Mutating a helical minibinder against a YpoC-like protein

The starting design was a 74-residue minibinder set against a helical patch on a YpoC-like domain-containing protein from Priestia koreensis. Every structure and outcome described here came from prediction, with no binding measured experimentally.

Target sequence: MSELMIPKDFQQAPFFQDLYLSLRIDTEKDFEELLHDRYFLYDIQEKLGEGVVKPWTDATFYIPIVFRRWKEEKIQIGEVFQQRKNKEAKEPMTRWVAHFISVLFWMNDQPVPGIVHLNEHIPTLTYKPINVWERLAFVLQRPNLHHSYSQLSELYTEIEKIYYKKSIMNIKK

Starting binder: MNPAVRRFIRRFFSMPPEDQDQVLDAIDELAEEGDGGNPDLAEIADLLAEAIRNDNPEATIRRIARAFLRWISQ

A model of the two together, with the target as the first chain:
Amino acid sequence: MSELMIPKDFQQAPFFQDLYLSLRIDTEKDFEELLHDRYFLYDIQEKLGEGVVKPWTDATFYIPIVFRRWKEEKIQIGEVFQQRKNKEAKEPMTRWVAHFISVLFWMNDQPVPGIVHLNEHIPTLTYKPINVWERLAFVLQRPNLHHSYSQLSELYTEIEKIYYKKSIMNIKK
Amino acid sequence: MNPAVRRFIRRFFSMPPEDQDQVLDAIDELAEEGDGGNPDLAEIADLLAEAIRNDNPEATIRRIARAFLRWISQ
Repeated sequence: MSELMIPKDFQQAPFFQDLYLSLRIDTEKDFEELLHDRYFLYDIQEKLGEGVVKPWTDATFYIPIVFRRWKEEKIQIGEVFQQRKNKEAKEPMTRWVAHFISVLFWMNDQPVPGIVHLNEHIPTLTYKPINVWERLAFVLQRPNLHHSYSQLSELYTEIEKIYYKKSIMNIKK
Repeated sequence: MNPAVRRFIRRFFSMPPEDQDQVLDAIDELAEEGDGGNPDLAEIADLLAEAIRNDNPEATIRRIARAFLRWISQ
């Protein structure tokens, strides 16, 4: 087990609320297992100067894992909405928005610098879906709406296509 | 073979079919972007699709590598 302090740049609802001063991590879990119950982990470690694993430097290994897990998890979230258990969708929707944000920055070769000023950070990214900040902001305000689930699903499809196009064009460089 | 091309080929054939299809779609979109399209990218997508169907992928992989070389040299 390991413990990380949550930096002020990441101290914002809905991801981290005033009850958390630190984050406990099972150091025996691999990347894929940690996606289930943690988010911004590697980005936070980098902010603290404690980063060992840096997914943005090895994106072709890490990013496809996130996309595969999303494809499995979106089915489960869809079932929650189909059963009209919308409030139960809030936690997994929030977590998968967080993973989306990490992948968005990682595919731009950088960690998430913080979530407090995302409206200023996201516009600087080269590779991103159209209007991505406004679309993410809507999902974060209302994560238990079915429309937010549809929007997040579209965002993941769009970012995956952008990721593959970028990866292919990088072969030419 | 260009190391980036070798790495791409290795990773592509390690992907599950759904992910391979998405990569092919991405290449097709890139091939149609811009004026007049890009026939080398279109050929790469066709050859990759052929290689996942083929009993003899080594010859197809060499053709893929040559198509990448033509594309890169533009």

The binder's second helix lay along target Lys161, Tyr164, Lys165, Ile168 and Met169, while its first and fourth helices converged on target Ile171. Binder Trp71 reached across target Ile168, Met169, Ile171 and Lys172, and acidic binder residues paired with target Lys71, Lys161 and Lys165. Each candidate was made from, and compared with, the best binder so far, called the parent sequence.

The first candidate combined Phe8→Met, Arg11→Ile and Phe68→Tyr. Both phenylalanines had rested against target Ile171, and the arginine had grazed target Thr60. It came out far behind in the prediction, with no reliable placement on the target. Disturbing both rings around Ile171 may have been costly, but the mutations could not be judged separately.

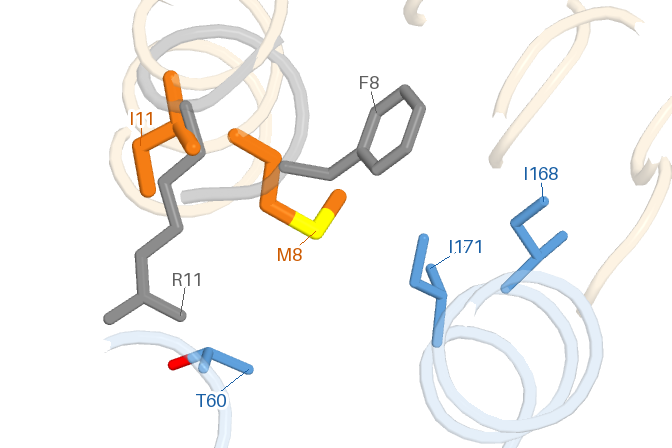
Phe8→Met and Arg11→Ile overlaid on the parent's pose near target Thr60, Ile168 and Ile171, with old side chains gray, new ones orange and target residues blue. The close-ups each come from a single predicted structure, whose polar contacts are dashed; the text counts only contacts that most of the models share.

Ile27→Val shortened a helix 2 side chain that touched target Ile168. Predicted affinity was essentially unchanged, and the parent sequence stayed. Valine still reached Ile168, suggesting that isoleucine's extra carbon contributed little.

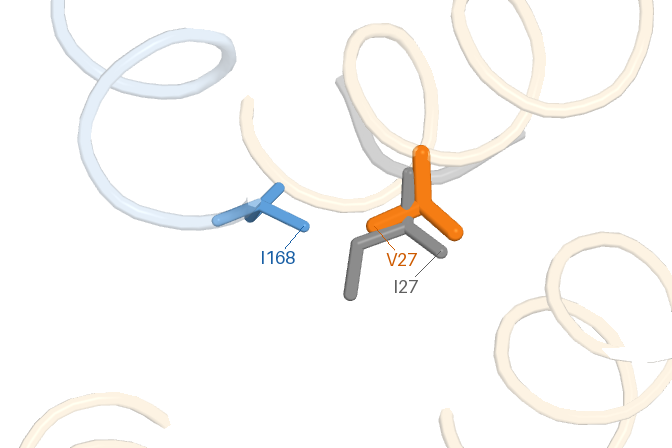
Ile27→Val beside target Ile168.

Next came Glu18→Asp, Val23→Leu and Glu29→Leu, all in helix 2. Glu18 had brushed target Lys71, Val23 had leaned on target Tyr164, and Glu29 had formed salt bridges with target Lys161 and Lys165. Predicted affinity decreased sharply, and the complex could not be modelled with confidence. Leucine cannot balance the lysines' charge, which makes position 29 a plausible, though unisolated, cause.

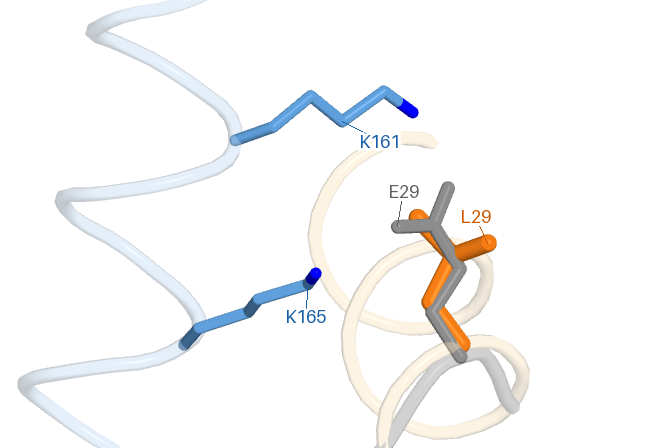
Glu29→Leu with target Lys161 and Lys165.

Phe8→Ile altered only the helix 1 ring that met target Ile171. This candidate fell well behind in the prediction and had no dependable pose. Isoleucine is also hydrophobic, so the ring's reach or flat shape probably mattered.

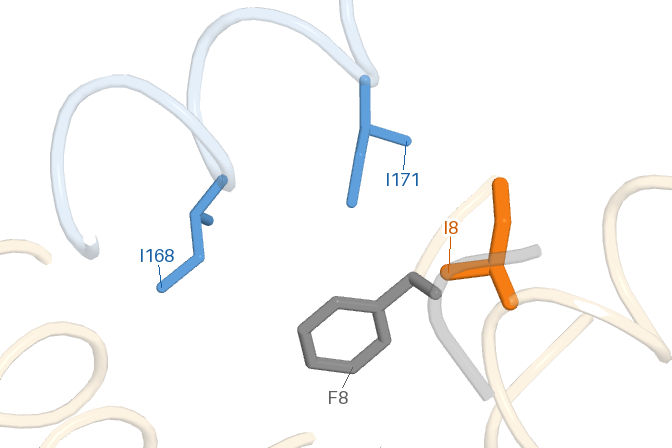
Phe8→Ile overlaid on the parent's pose near target Ile168 and Ile171.

Gln22→Tyr, Ala26→Leu and Ile27→Phe enlarged the face of helix 2. Gln22 had contacted target Tyr164 and Ile27 target Ile168, while Ala26 had only skimmed target Lys161, Tyr164, Lys165 and Ile168. The result was a large decrease in predicted affinity. Tyr22 added contact with target Glu160, Leu26 pressed against Lys161, Tyr164 and Lys165, and Phe27 still met Ile168, but binder Glu29 lost its close packing with both lysines. The combined bulk may have kept the helix from seating well.

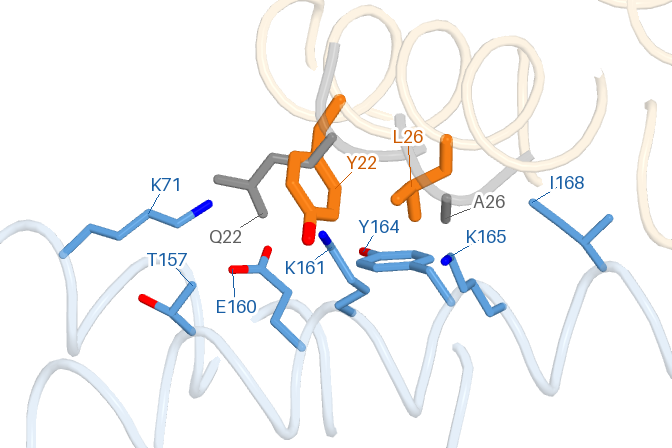
Gln22→Tyr and Ala26→Leu among target Glu160, Lys161, Tyr164, Lys165 and Ile168.

Asp19→Asn neutralized a helix 2 residue that formed a salt bridge with target Lys71 but also sat near the like charge of target Glu160. The prediction put it far behind the parent sequence, without a trustworthy pose. Since asparagine is nearly the same size, losing the partner for Lys71 apparently outweighed any relief from repulsion.

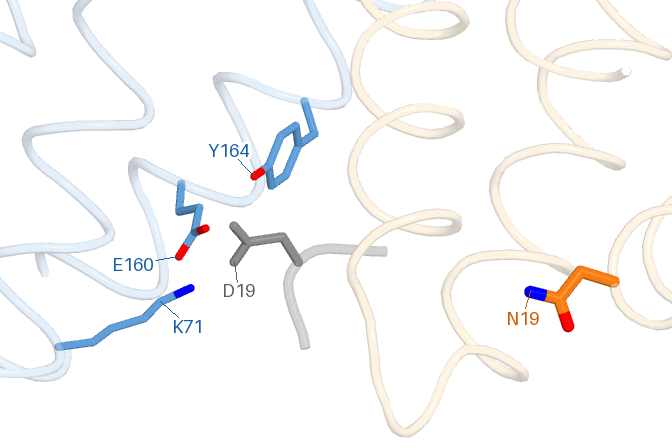
Asp19→Asn overlaid on the parent's pose near target Lys71, Glu160 and Tyr164.

Ile27→Leu rearranged the branching of the side chain facing target Ile168. Predicted affinity increased, and this candidate became the parent sequence. Leu27 kept the contact, and binder Phe8 now reached Ile168 as well. Leucine branches farther from the backbone and suits helices, which may have let the surrounding hydrophobic residues settle together.

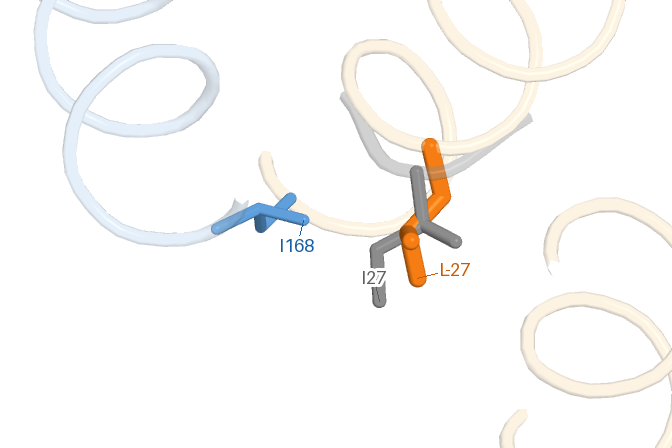
Ile27→Leu beside target Ile168.

In helix 4, Phe68→Gln replaced a ring lying against target Ile171. Predicted affinity dropped steeply. The glutamine made only glancing contact with Ile171, and its polar amide was probably a poor substitute for a broad nonpolar surface.

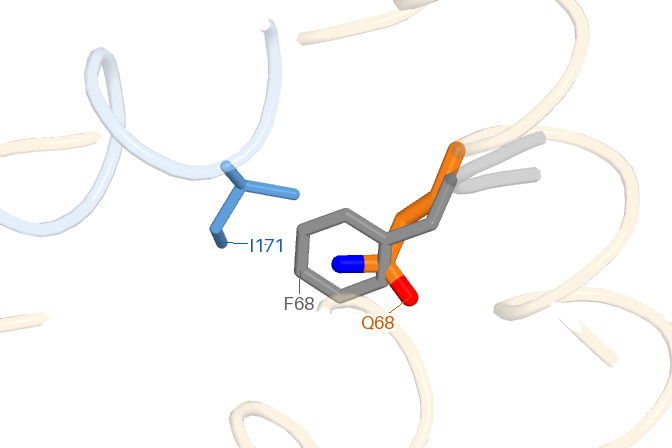
Phe68→Gln beside target Ile171.

Another candidate carried Gln22→Ser, Val23→Ile and Glu29→Val. The first two positions had touched target Tyr164, and the glutamate had paired with target Lys161 and Lys165. It finished far behind in the prediction. Ser22 gained a hydrogen bond to target Glu160, and both it and Ile23 contacted Tyr164. However, Val29 merely rested on Lys165, and binder Phe8 lost touch with target Ile168. The missing salt bridges may have cost more than the hydrogen bond returned.

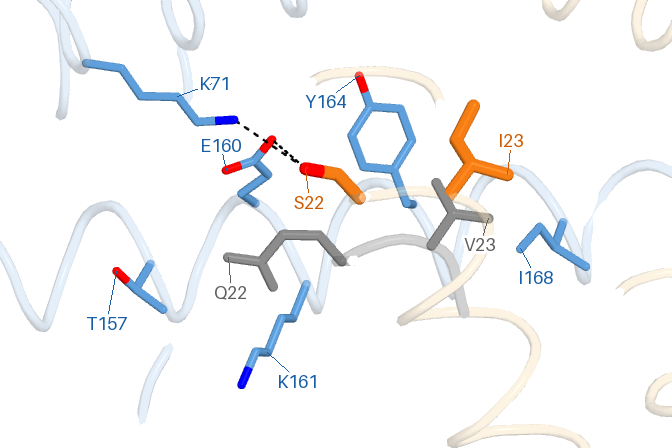
Gln22→Ser and Val23→Ile near target Glu160, Lys161, Tyr164 and Ile168.

Leu30→Asp changed a helix 2 residue nestled among target Lys165, Ile168 and Met169. A large fall in predicted affinity followed, and no convincing complex emerged. Despite the nearby lysine, this spot seems to need nonpolar contact, and burying a carboxylate beside isoleucine and methionine would be expensive.

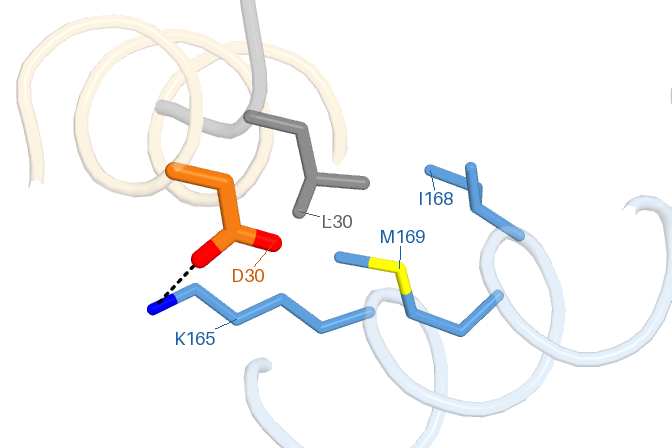
Leu30→Asp with target Lys165, Ile168 and Met169.

Gln22→His, Glu33→Arg and Ile72→Val were then tried together. The original residues had, respectively, contacted target Tyr164, formed a salt bridge from a loop to target Lys165, and touched target Ile171. This candidate trailed the parent sequence by a wide margin in the prediction, and its placement was uncertain. Putting a positive charge near Lys165 was a likely liability, although the other mutations may have contributed.

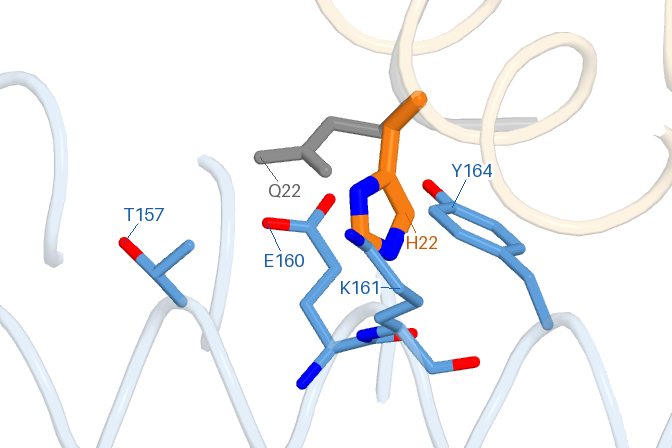
Gln22→His overlaid on the parent's pose near target Glu160, Lys161 and Tyr164.

Ala59→Gly removed a methyl group in helix 4 that had no consistent contact with the target. The prediction came out about level, so the parent sequence was retained. Glycine made no regular contact either, as expected for a position away from the interface.

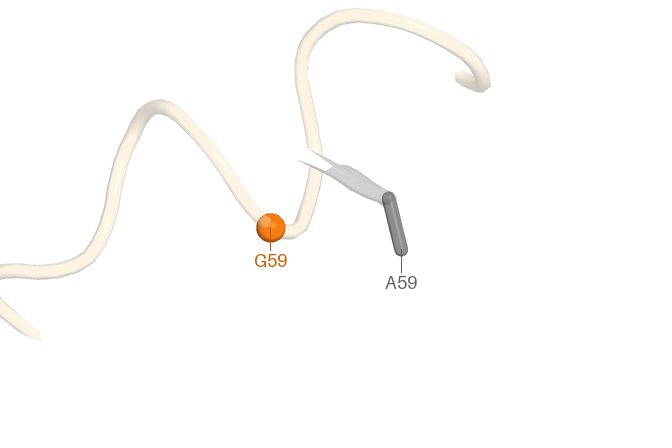
Ala59→Gly, with the old binder overlaid on the new pose and no target residue close enough to draw.

Met15→Val, Asp19→Gln and Phe68→Ala touched separate parts of the site. Met15, in a loop, had lain against target Tyr164, Asp19 had paired with target Lys71, and Phe68 had covered target Ile171. Predicted affinity decreased greatly, leaving no credible pose. This agreed with the earlier single mutations at 19 and 68, and said little about Met15 itself.

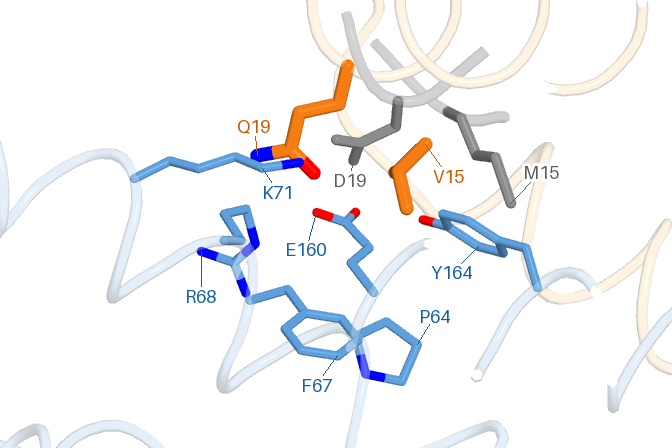
Asp19→Gln and Met15→Val overlaid on the parent's pose near target Phe67, Lys71, Glu160 and Tyr164.

Leu30→Tyr and Glu33→Asp were combined with Phe68→Gln. Leu30 had sat among target Lys165, Ile168 and Met169, Glu33 had paired with Lys165, and Phe68 had met target Ile171. The candidate landed far behind in the prediction and could not be placed reliably. Gln68 had already been costly alone, so the other two mutations remained hard to judge.

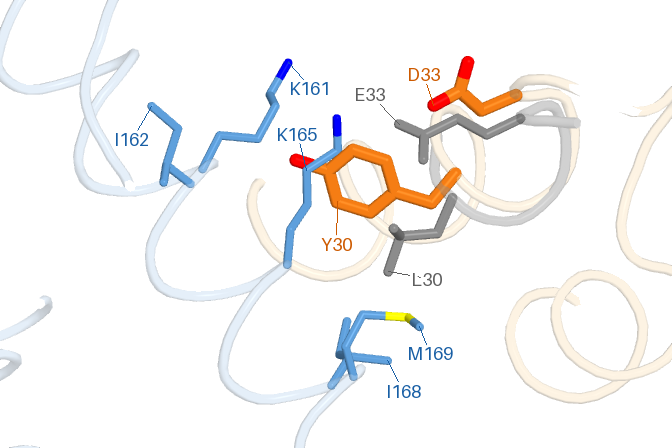
Leu30→Tyr and Glu33→Asp overlaid on the parent's pose near target Lys161, Lys165, Ile168 and Met169.

Leu27→Ala cut the side chain against target Ile168 down to a methyl group. Predicted affinity fell heavily, and the pose became uncertain. Valine, isoleucine and leucine had all reached Ile168, whereas alanine was probably too short and left a gap.

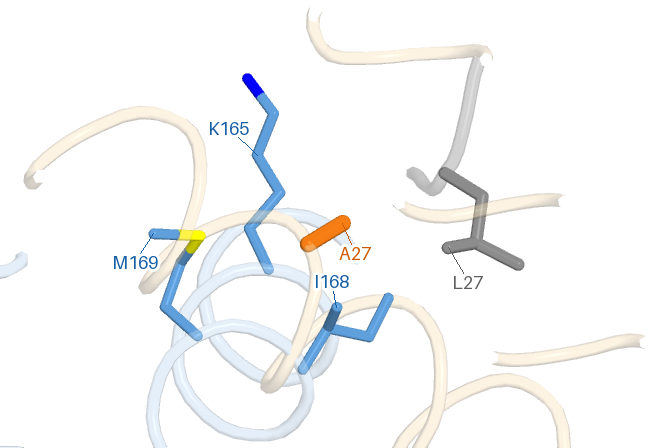
Leu27→Ala overlaid on the parent's pose near target Lys165, Ile168 and Met169.

Glu18→Asp, Asp19→Ala and Gln22→Val reworked the beginning of helix 2. In the parent sequence, Glu18 had no persistent target contact, Asp19 paired with target Lys71 close to target Glu160, and Gln22 touched target Tyr164. The candidate came out ahead in the prediction and was carried forward. Asp18 took over the salt bridge to Lys71, Ala19 lightly touched Lys71, Glu160 and Tyr164, and Val22 fitted against Glu160, Tyr164 and target Lys161. Binder Trp71 lost its contact with target Ile171. Moving the acid plausibly preserved the lysine's partner while easing repulsion from Glu160, which would explain the contrast with Asp19→Asn. No mutation here was tested alone, however, and Asp18 had also appeared in a candidate that fell far behind in the prediction.

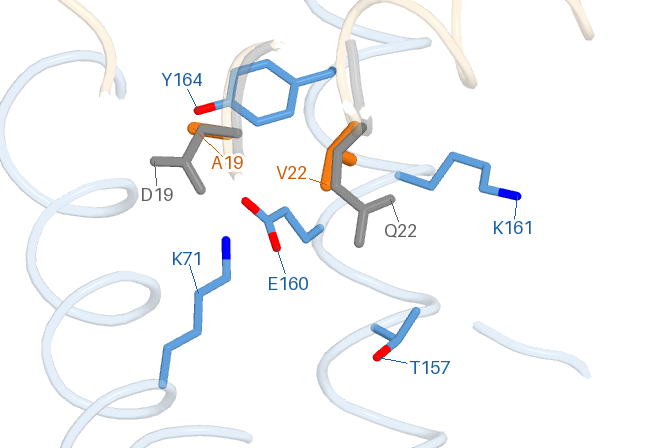
Gln22→Val and Asp19→Ala among target Lys71, Glu160, Lys161 and Tyr164.

That candidate was the best of the run, carrying Glu18→Asp, Asp19→Ala, Gln22→Val and Ile27→Leu. It stood far ahead of the starting design in predicted affinity, with a confidently modelled interface that also included a hydrogen bond from binder Arg11 to target Thr60.

Final binder: MNPAVRRFIRRFFSMPPDAQDVVLDALDELAEEGDGGNPDLAEIADLLAEAIRNDNPEATIRRIARAFLRWISQ

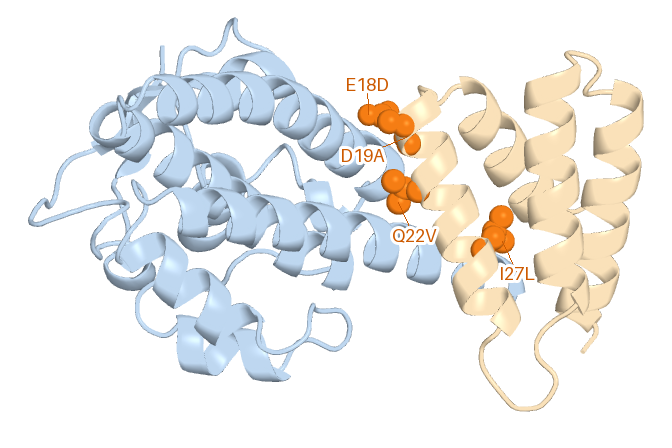
The final complex, with the target pale blue, the binder pale orange and side chains that differ from the start shown as orange spheres.

For this target, the predictions favor a well-fitted hydrophobic cover over its Ile168, Met169 and Ile171. On the binder, that means phenylalanine at 8 and 68, leucine at 30, and a medium aliphatic residue at 27, preferably leucine. Binder Ala4 and Trp71 also contact this patch but were never varied. Binder Met15, Val22, Val23 and Ala26 line target Tyr164, although their individual contributions were not isolated.

Around that patch, the predictions favor acids facing the target's lysines: binder Glu29 and Glu33 for the Lys161 and Lys165 pair, and an aspartate for Lys71, which in the best design sat at 18 with alanine at 19. They argue against leaving Lys71 unpaired, putting polar groups at binder 30 or 68, shrinking 27 to alanine, or trading the ring at 8 for isoleucine. More tentatively, since these changes came only in combinations, they also disfavor removing the acids at 29 and 33 or crowding helix 2 with several large side chains.